A site spread along several helices poses a problem of mixed chemistry: a binder has to cover leucines, isoleucines and tyrosines while accommodating the charged and polar side chains between them. Here the site belonged to a retrotransposon gag domain-containing protein from Aromia moschata, and the binder was a 94-residue minibinder with two long helices. All structures and changes in binding described here were predicted by computation, and none was measured.

Target sequence: MERKLEDTKRQVQREILENIERLGDQLHRQALQILQSIPEEQQNDYNRITEALEIRYGHKYHQVYQSQVKSRQQRTNESLQEYEADIERLIHLAYLQAPKEFLEQIGIQTFIDGLLDTEMQLALRFGRHAKISDALEAALEFKAAKEAL

Starting binder: SEEKEAIKEEIEEKLEELLEKLEVLKEVVGQHLDVMREFAEVAQNEEMDREERMEKLAELQDKQFELGDDVADRSMDLIEIIDELDELEKELNQ

Here is the predicted structure of the unmutated complex.
């Protein structure tokens, strides 16, 4: 039950994001089609329509990405590198146009809070990290030291 | 215990609800993609009168807004069920 519950929750979270990304990709393709196939004198009318859709996409779906960041935890079959990379992807989608320093702080907090190894999590909380890549490096060093035992 | 068996049963019900609602979300996404495809086809239809084209595009834009809102709302509903499952799991492990 516990593994089946976890697997199902992760499947649903993944599929939500995959389907939202399909919509975003189609919006971008739609904008390119207008630029490539509509006479220049008509493009302003069509650009306003596509811009309104893109703005609304950003506003409507960033809350979904923010919720996913909040709940992100390292999976048992997920490397530290894969976990860190996915966090970076999610935070950029969740916090549109946010300052880089803000994104780094959120990313570090998310990365540490969701670590599977609680000993590693505690160790990293005592560290000072300016970037999420610093936190990843520290996590990899901790893992290597633990494996040498 | 009877209390823990009731919690496990509620978890099973919510897992089933989660998967069912995921399938509905995917259907709505499919509808949204279909409307986007129609939008592109209308935008490129030079045989259609320009005023009619712009009116149809505005209609399809409104439909895309409605479907996008529905996708976002359904996505958040699924996330809420996941949060409820997390709470039930904590209760089960007490």
């Amino acid at each position: 039950m516990e593994r089946k519950l976890e697997d199902t929750k992760r499947q649903v979270q993944r599929e939500i994001l995959e389907n939202i990304e399909r919509l975003g990709d189609q919006l971008h393709r739609q904008a390119l089609q207008i630029l490539q196939s509509i006479p220049e004198e008509q493009q302003n009318d069509y650009n306003r329509i596509t811009e309104a859709l893109e703005i609304r996409y950003g506003h409507k779906y960033h809350q979904v990405y923010q919720s996913q960041v909040k709940s992100r935890q390292q999976r048992t079959n997920e490397s530290l590198q894969e976990y860190e990379a996915d966090i970076e992807r999610l935070i950029h989608l969740a916090y549109l146009q946010a300052p880089k320093e803000f994104l780094e702080q959120i990313g570090i907090q998310t990365f540490i809070d969701g670590l599977l190894d609680t000993e590693m999590q505690l160790a990293l909380r005592f560290g000072r990290h300016a970037k999420i890549s610093d936190a990843l490096e520290a996590a990899l060093e901790f893992k290597a030291a633990k494996e040498a035992l | 215990s009877e209390e823990k068996e009731a919690i496990k049963e509620e978890i099973e019900e919510k897992l089933e609800e989660l998967l069912e609602k995921l399938e509905v979300l995917k259907e709505v996404v499919g509808q949204h993609l279909d409307v986007m495809r129609e939008f592109a086809e209308v935008a490129q239809n030079e045989e259609m009168d320009r005023e009619e084209r712009m009116e149809k595009l505005a209609e399809l834009q409104d439909k895309q807004f409605e479907l996008g809102d529905d996708v976002a709302d359904r996505s958040m509903d699924l996330i809420e069920i996941i949060d409820e499952l997390d709470e039930l799991e904590k209760e089960l492990n007490q």

Each variant was made from the best design so far and compared with it. Changed positions always belong to the binder.

The first variant changed F to Y at position 39 and L to F at position 85. F39 had rested against target I34 and I49, and L85 against target L5 and K9. The pair was predicted to be strongly deleterious. No reliable bound arrangement emerged, so there were no new contacts to read. A hydroxyl among isoleucines or a bulky ring replacing leucine could each have been responsible.

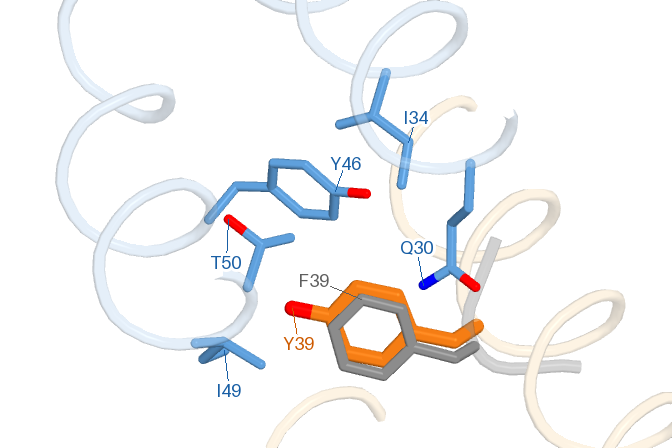
F to Y at position 39 near target I34, Y46 and I49, with the old side chain gray, the new one orange and target residues blue. Dashes in these pictures mark polar contacts in a single prediction; the text goes by what most predictions agree on, which may be fewer bonds.

Next came L to H at position 33 and R to F at position 53. L33 had lain against target R22, L23 and Q26, while R53 hydrogen-bonded to target Q42 and Y46. By the model, this variant was less likely to bind. H33 only grazed Q26, and F53 touched Q42 without hydrogen bonding. Lost nonpolar cover and lost polar bonds were both plausible costs, despite a new hydrogen bond from binder H32 to target Y57.

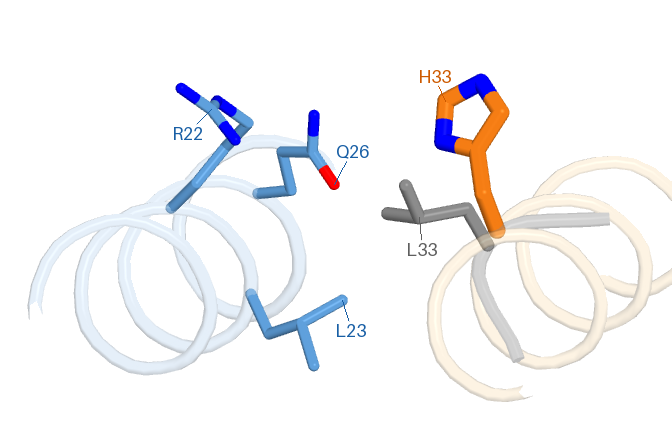
L to H at position 33, with target R22, L23 and Q26.

Another variant combined L to F at position 18, where the leucine met target V12, with L to M at position 33, beside target R22, L23 and Q26. The model judged it far less likely to bind and could not place it with confidence. Both replacements were hydrophobic, so shape may have mattered more than polarity, but no contacts were available to show how.

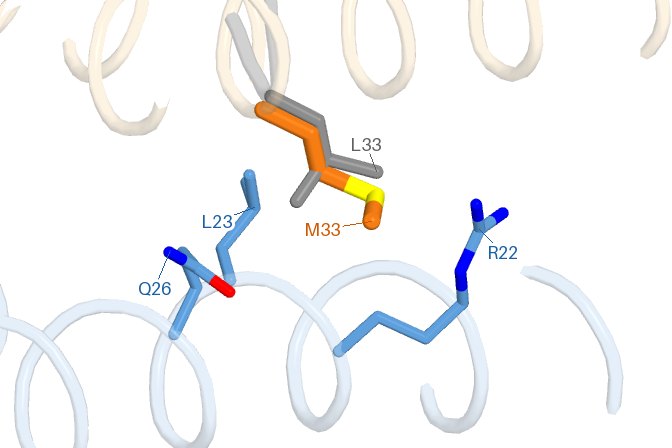
L to M at position 33, laid onto the earlier design's pose beside target R22, L23 and Q26.

F to T at position 39 was paired with M to F at position 76. The phenylalanine had covered target I34 and I49, and the methionine target Q63 and V64. The prediction was deleterious. T39 made only faint contact with target Q30 and I34, F76 hardly reached Q63, and binder M36 and A43 lost their contacts with target L23 and Y46. Threonine was probably too small to replace the ring, while a rigid ring may have fitted less well than flexible methionine.

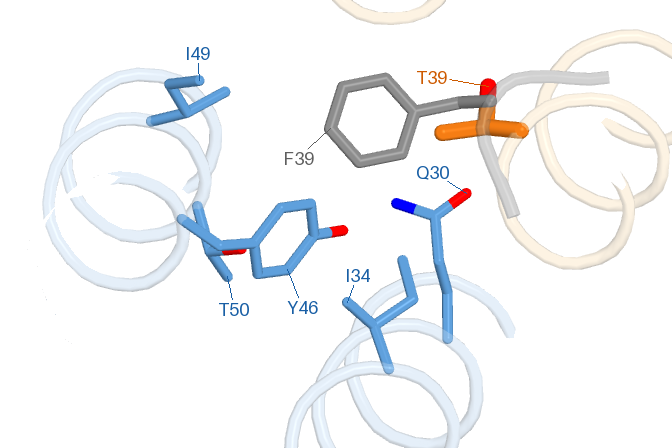
F to T at position 39, with target Q30, I34, Y46 and I49.

The following variant changed V to A at position 29 and A to G at position 72. V29 had touched target N19 and L23, and A72 target K60 and Y61. Binding became much less likely in the model. A29 kept N19 but lost L23, G72 scarcely reached its neighbors, and the salt bridge to K60 shifted from binder D69 to D73. Both changes removed nonpolar surface, and glycine also tends to weaken helices, either of which could explain the result.

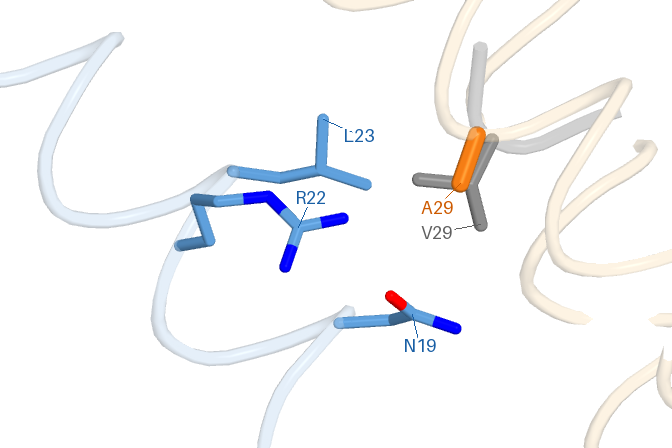
V to A at position 29, with target N19, R22 and L23.

R to L at position 53 came with D to E at position 69. R53 had hydrogen-bonded to target Q42 and Y46, and D69 had formed salt bridges with target R56 and K60. Together they were predicted to be deleterious. L53 had no lasting contact with the target, and E69 kept K60 but lost R56. Keeping the charge did not preserve the pairing, and both nonpolar replacements of R53 had now sacrificed its hydrogen bonds, a likely part of the cost.

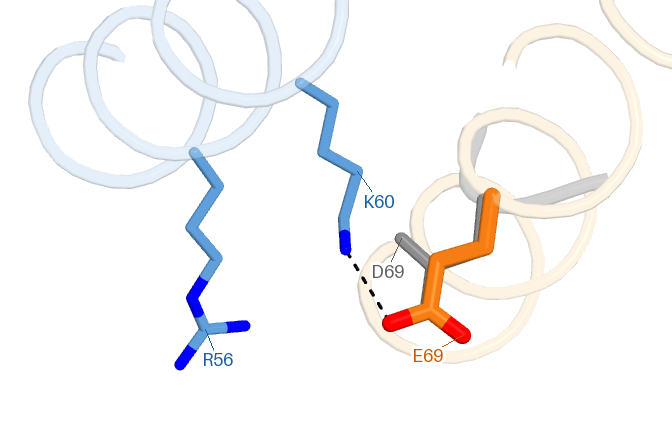
D to E at position 69, with target R56 and K60.

Then A was changed to V at position 40, and Q to M at position 64. A40 had made no persistent target contact, while Q64 lay against target L53. This variant was predicted to be beneficial and became the best design so far. V40 reached target Q30, and M64 kept the contact with L53. Valine plausibly filled spare room and methionine offered leucine a less polar partner, though their contributions could not be separated. The bond from binder H32 to target Y57 appeared too, but it had also appeared in poorer variants.

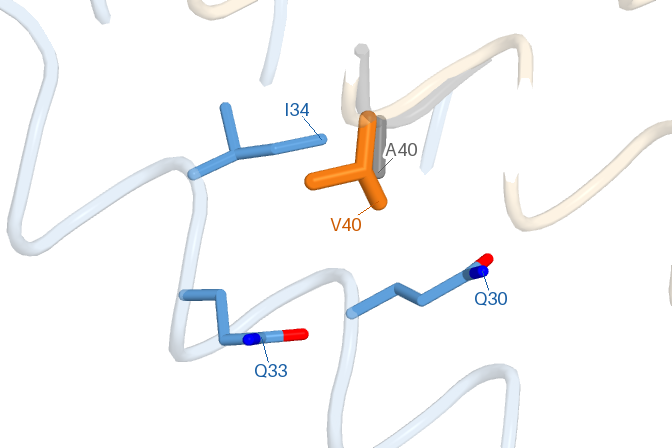
A to V at position 40, with target Q30, Q33 and I34.

With V40 and M64 carried forward, L to F at position 18 was combined with R to E at position 37. L18 had contacted target V12, and R37 only brushed target Q30. The predicted effect was strongly deleterious. F18 spread across target T8, K9 and V12, and E37 remained marginal, but binder E12 lost a salt bridge to target K4, and binder A43 and M54 lost target I34 and Y46. The larger ring may have disturbed how the helices sat, although the charge reversal could also have contributed.

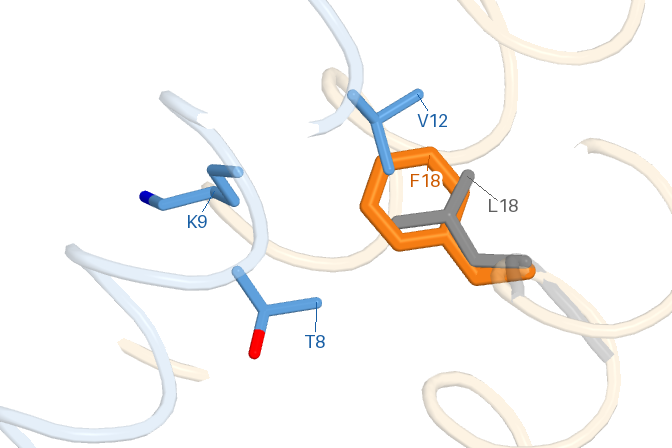
L to F at position 18, with target T8, K9 and V12.

The next pairing was E to Y at position 12 with L to F at position 18. E12 had touched target M1 and paired with target K4, while L18 sat against target V12. The variant was far less likely to bind, by the model, and had no dependable bound structure. Every variant containing F18 had fared very poorly, which suggested limited room beside V12, although that change was never made alone.

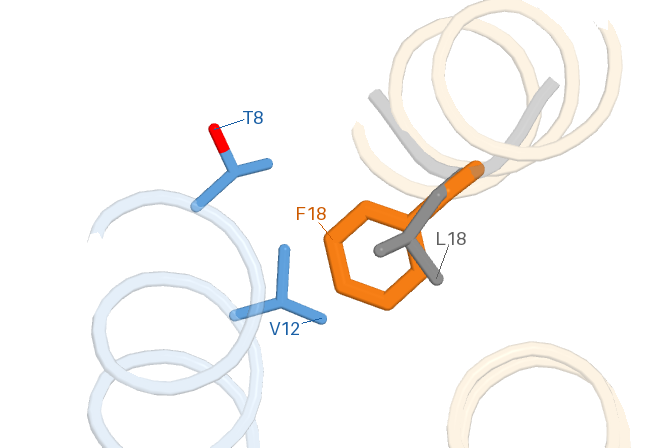
L to F at position 18, laid onto the earlier design's pose beside target T8 and V12.

Q to K at position 61 was tried with L to Q at position 78. Q61 had contacted target I49 and L53 and hydrogen-bonded to the backbone of I49; L78 had contacted target V12 and I16. The pair was predicted to be neutral and was not kept. Both new side chains retained the same neighbors, though the backbone bond was absent. Their methylene groups may have supplied enough nonpolar surface to compensate.

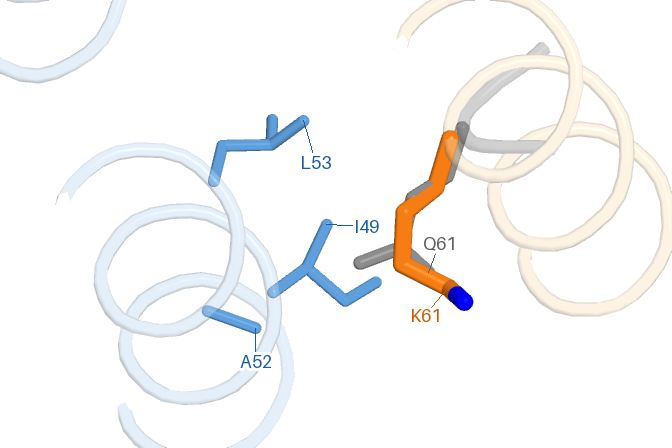
Q to K at position 61, with target I49, A52 and L53.

A further variant changed A to F at position 72 and I to L at position 79. A72 had lain beside target K60 and Y61, and I79 beside target V64 and S67. The model made it more likely to bind, and both changes joined the best design so far. F72 reached target I20, Y57, K60 and V64, while L79 turned toward target Q13, I16 and Q68. Some contacts near the binder's N-terminus disappeared. The ring probably filled space between target helices, consistent with the poor showing of the glycine variant, but L79 may have shared the credit.

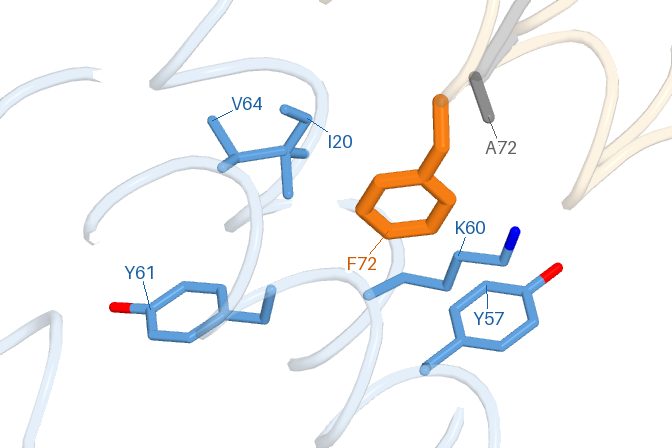
A to F at position 72, with target I20, Y57, K60, Y61 and V64.

M to L at position 36 was then combined with L to A at position 85. M36 had spanned target L23, Q26, L27 and Q30, and L85 had leaned on target K9. A strongly deleterious effect was predicted. L36 no longer reached L23, A85 just skimmed target L5, and binder F72 lost target I20 and Y57. Methionine's reach may have helped seat the middle of the interface. Position 85 perhaps needed leucine's intermediate size, since variants with larger and smaller residues both fared badly.

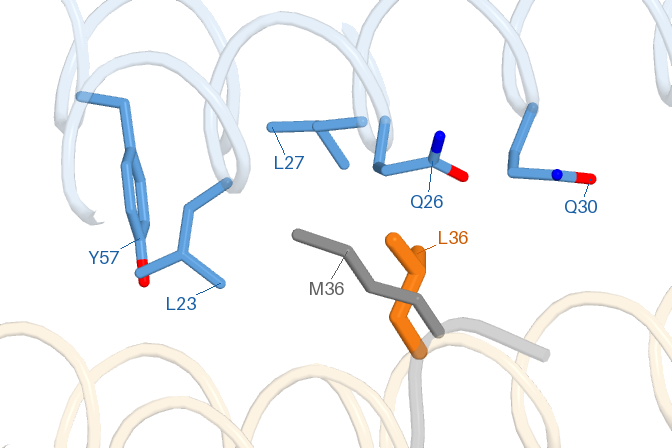
M to L at position 36, with target L23, Q26, L27, Q30 and Y57.

Next were L to N at position 25 and D to N at position 83. L25 had touched target I16, and D83 was only loosely near target S71. These changes were predicted to be beneficial, giving a new best design so far. N25 made no sustained target contact and N83 stayed marginal, so their own contacts did not explain the gain. An indirect adjustment was possible, since binder Q61 regained its bond to the backbone of target I49 and binder F72 added target Y61.

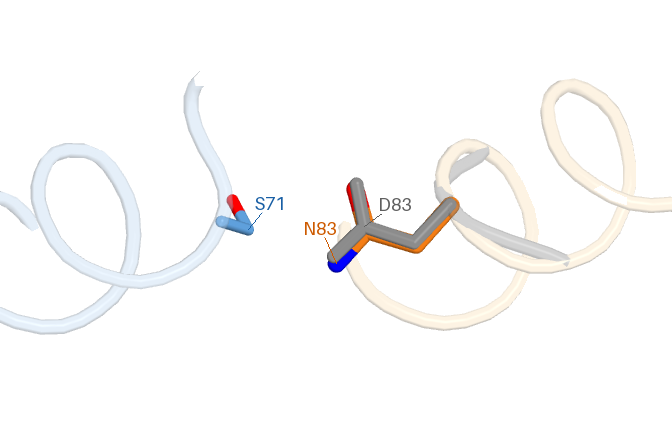
D to N at position 83, with target S71.

On that background, I was changed to L at position 11 and L to W at position 22. I11 had only grazed target L5, and L22 had met target V12. The prediction was neutral, so neither change was retained. L11 remained peripheral. W22 contacted target V12, E15 and I16 and hydrogen-bonded to E15, but binder K26 lost its salt bridge to E15, and binder V71 and I82 lost target L23 and K9. The gains and losses seemed to cancel.

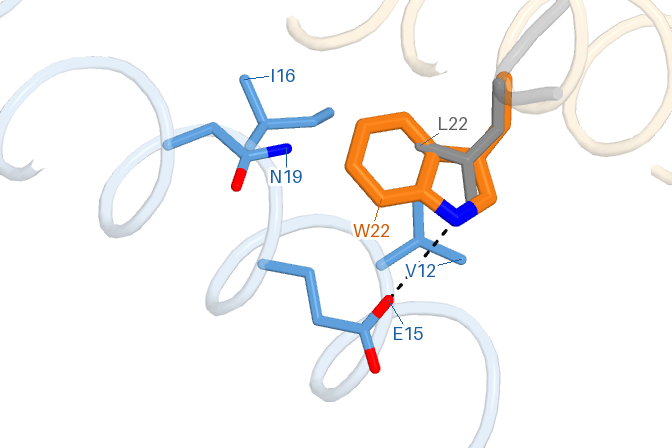
L to W at position 22, with target V12, E15, I16 and N19.

L to D at position 33 was tested with D to Q at position 86. L33 had covered target L23 and Q26. D86 had formed salt bridges with target K9 and R10, while lying near the like-charged target E6. By the model, binding was far less likely. D33 gained a salt bridge to target R22, but L23 lost its contacts with binder positions 29, 33 and 36, and Q86 only brushed target K9, Q73 and Q74. The new ion pair apparently could not make up for an uncovered leucine and the lost salt bridges.

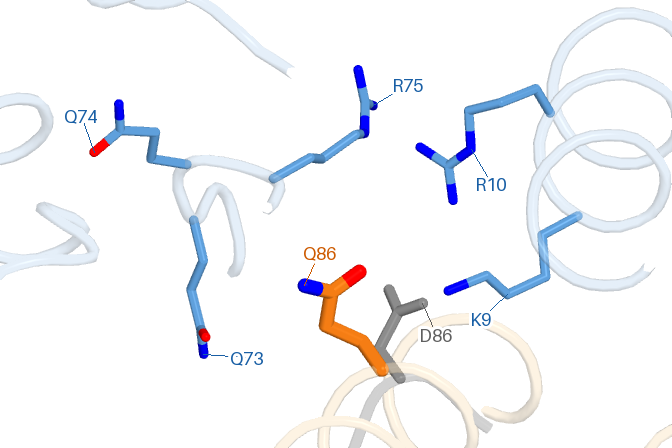
D to Q at position 86, with target K9, R10, Q73 and Q74.

The best design overall carried N25, V40, M64, F72, L79 and N83. It was predicted to be far more likely to bind than the start, with a confidently modelled interface.

Final binder: SEEKEAIKEEIEEKLEELLEKLEVNKEVVGQHLDVMREFVEVAQNEEMDREERMEKLAELQDKMFELGDDVFDRSMDLLEIINELDELEKELNQ

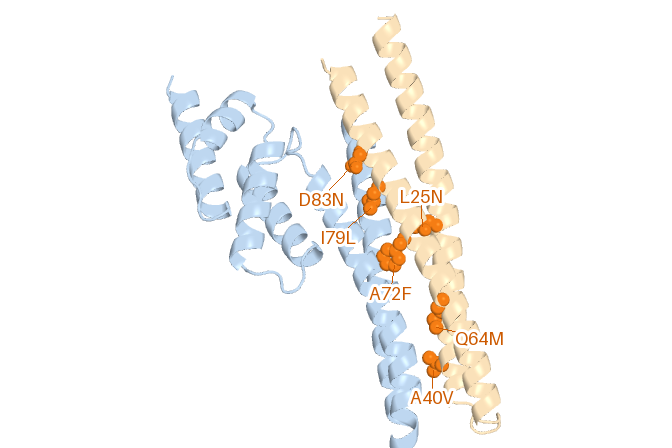
The final complex, with the target pale blue, the binder pale orange and side chains that differ from the start as orange spheres.

For this target, the predictions favored a well-fitted nonpolar core: binder V29, L33 and M36 around target L23, F39 and V40 by target I34, M64 against target L53, F72 among target I20, Y57, Y61 and V64, and L79 by target I16. They also favored keeping leucines at binder positions 18 and 85. Polar partners flanked that core, with binder R53 hydrogen-bonding to target Y46, D69 pairing with target R56 and K60, and D86 with target K9 and R10. Because changes came in pairs, these individual preferences remained inferences. The models argued against a ring at position 18, shrinking the core side chains, putting polar groups at 33 or 39, and giving up established hydrogen bonds at 53 or salt bridges at 69 and 86.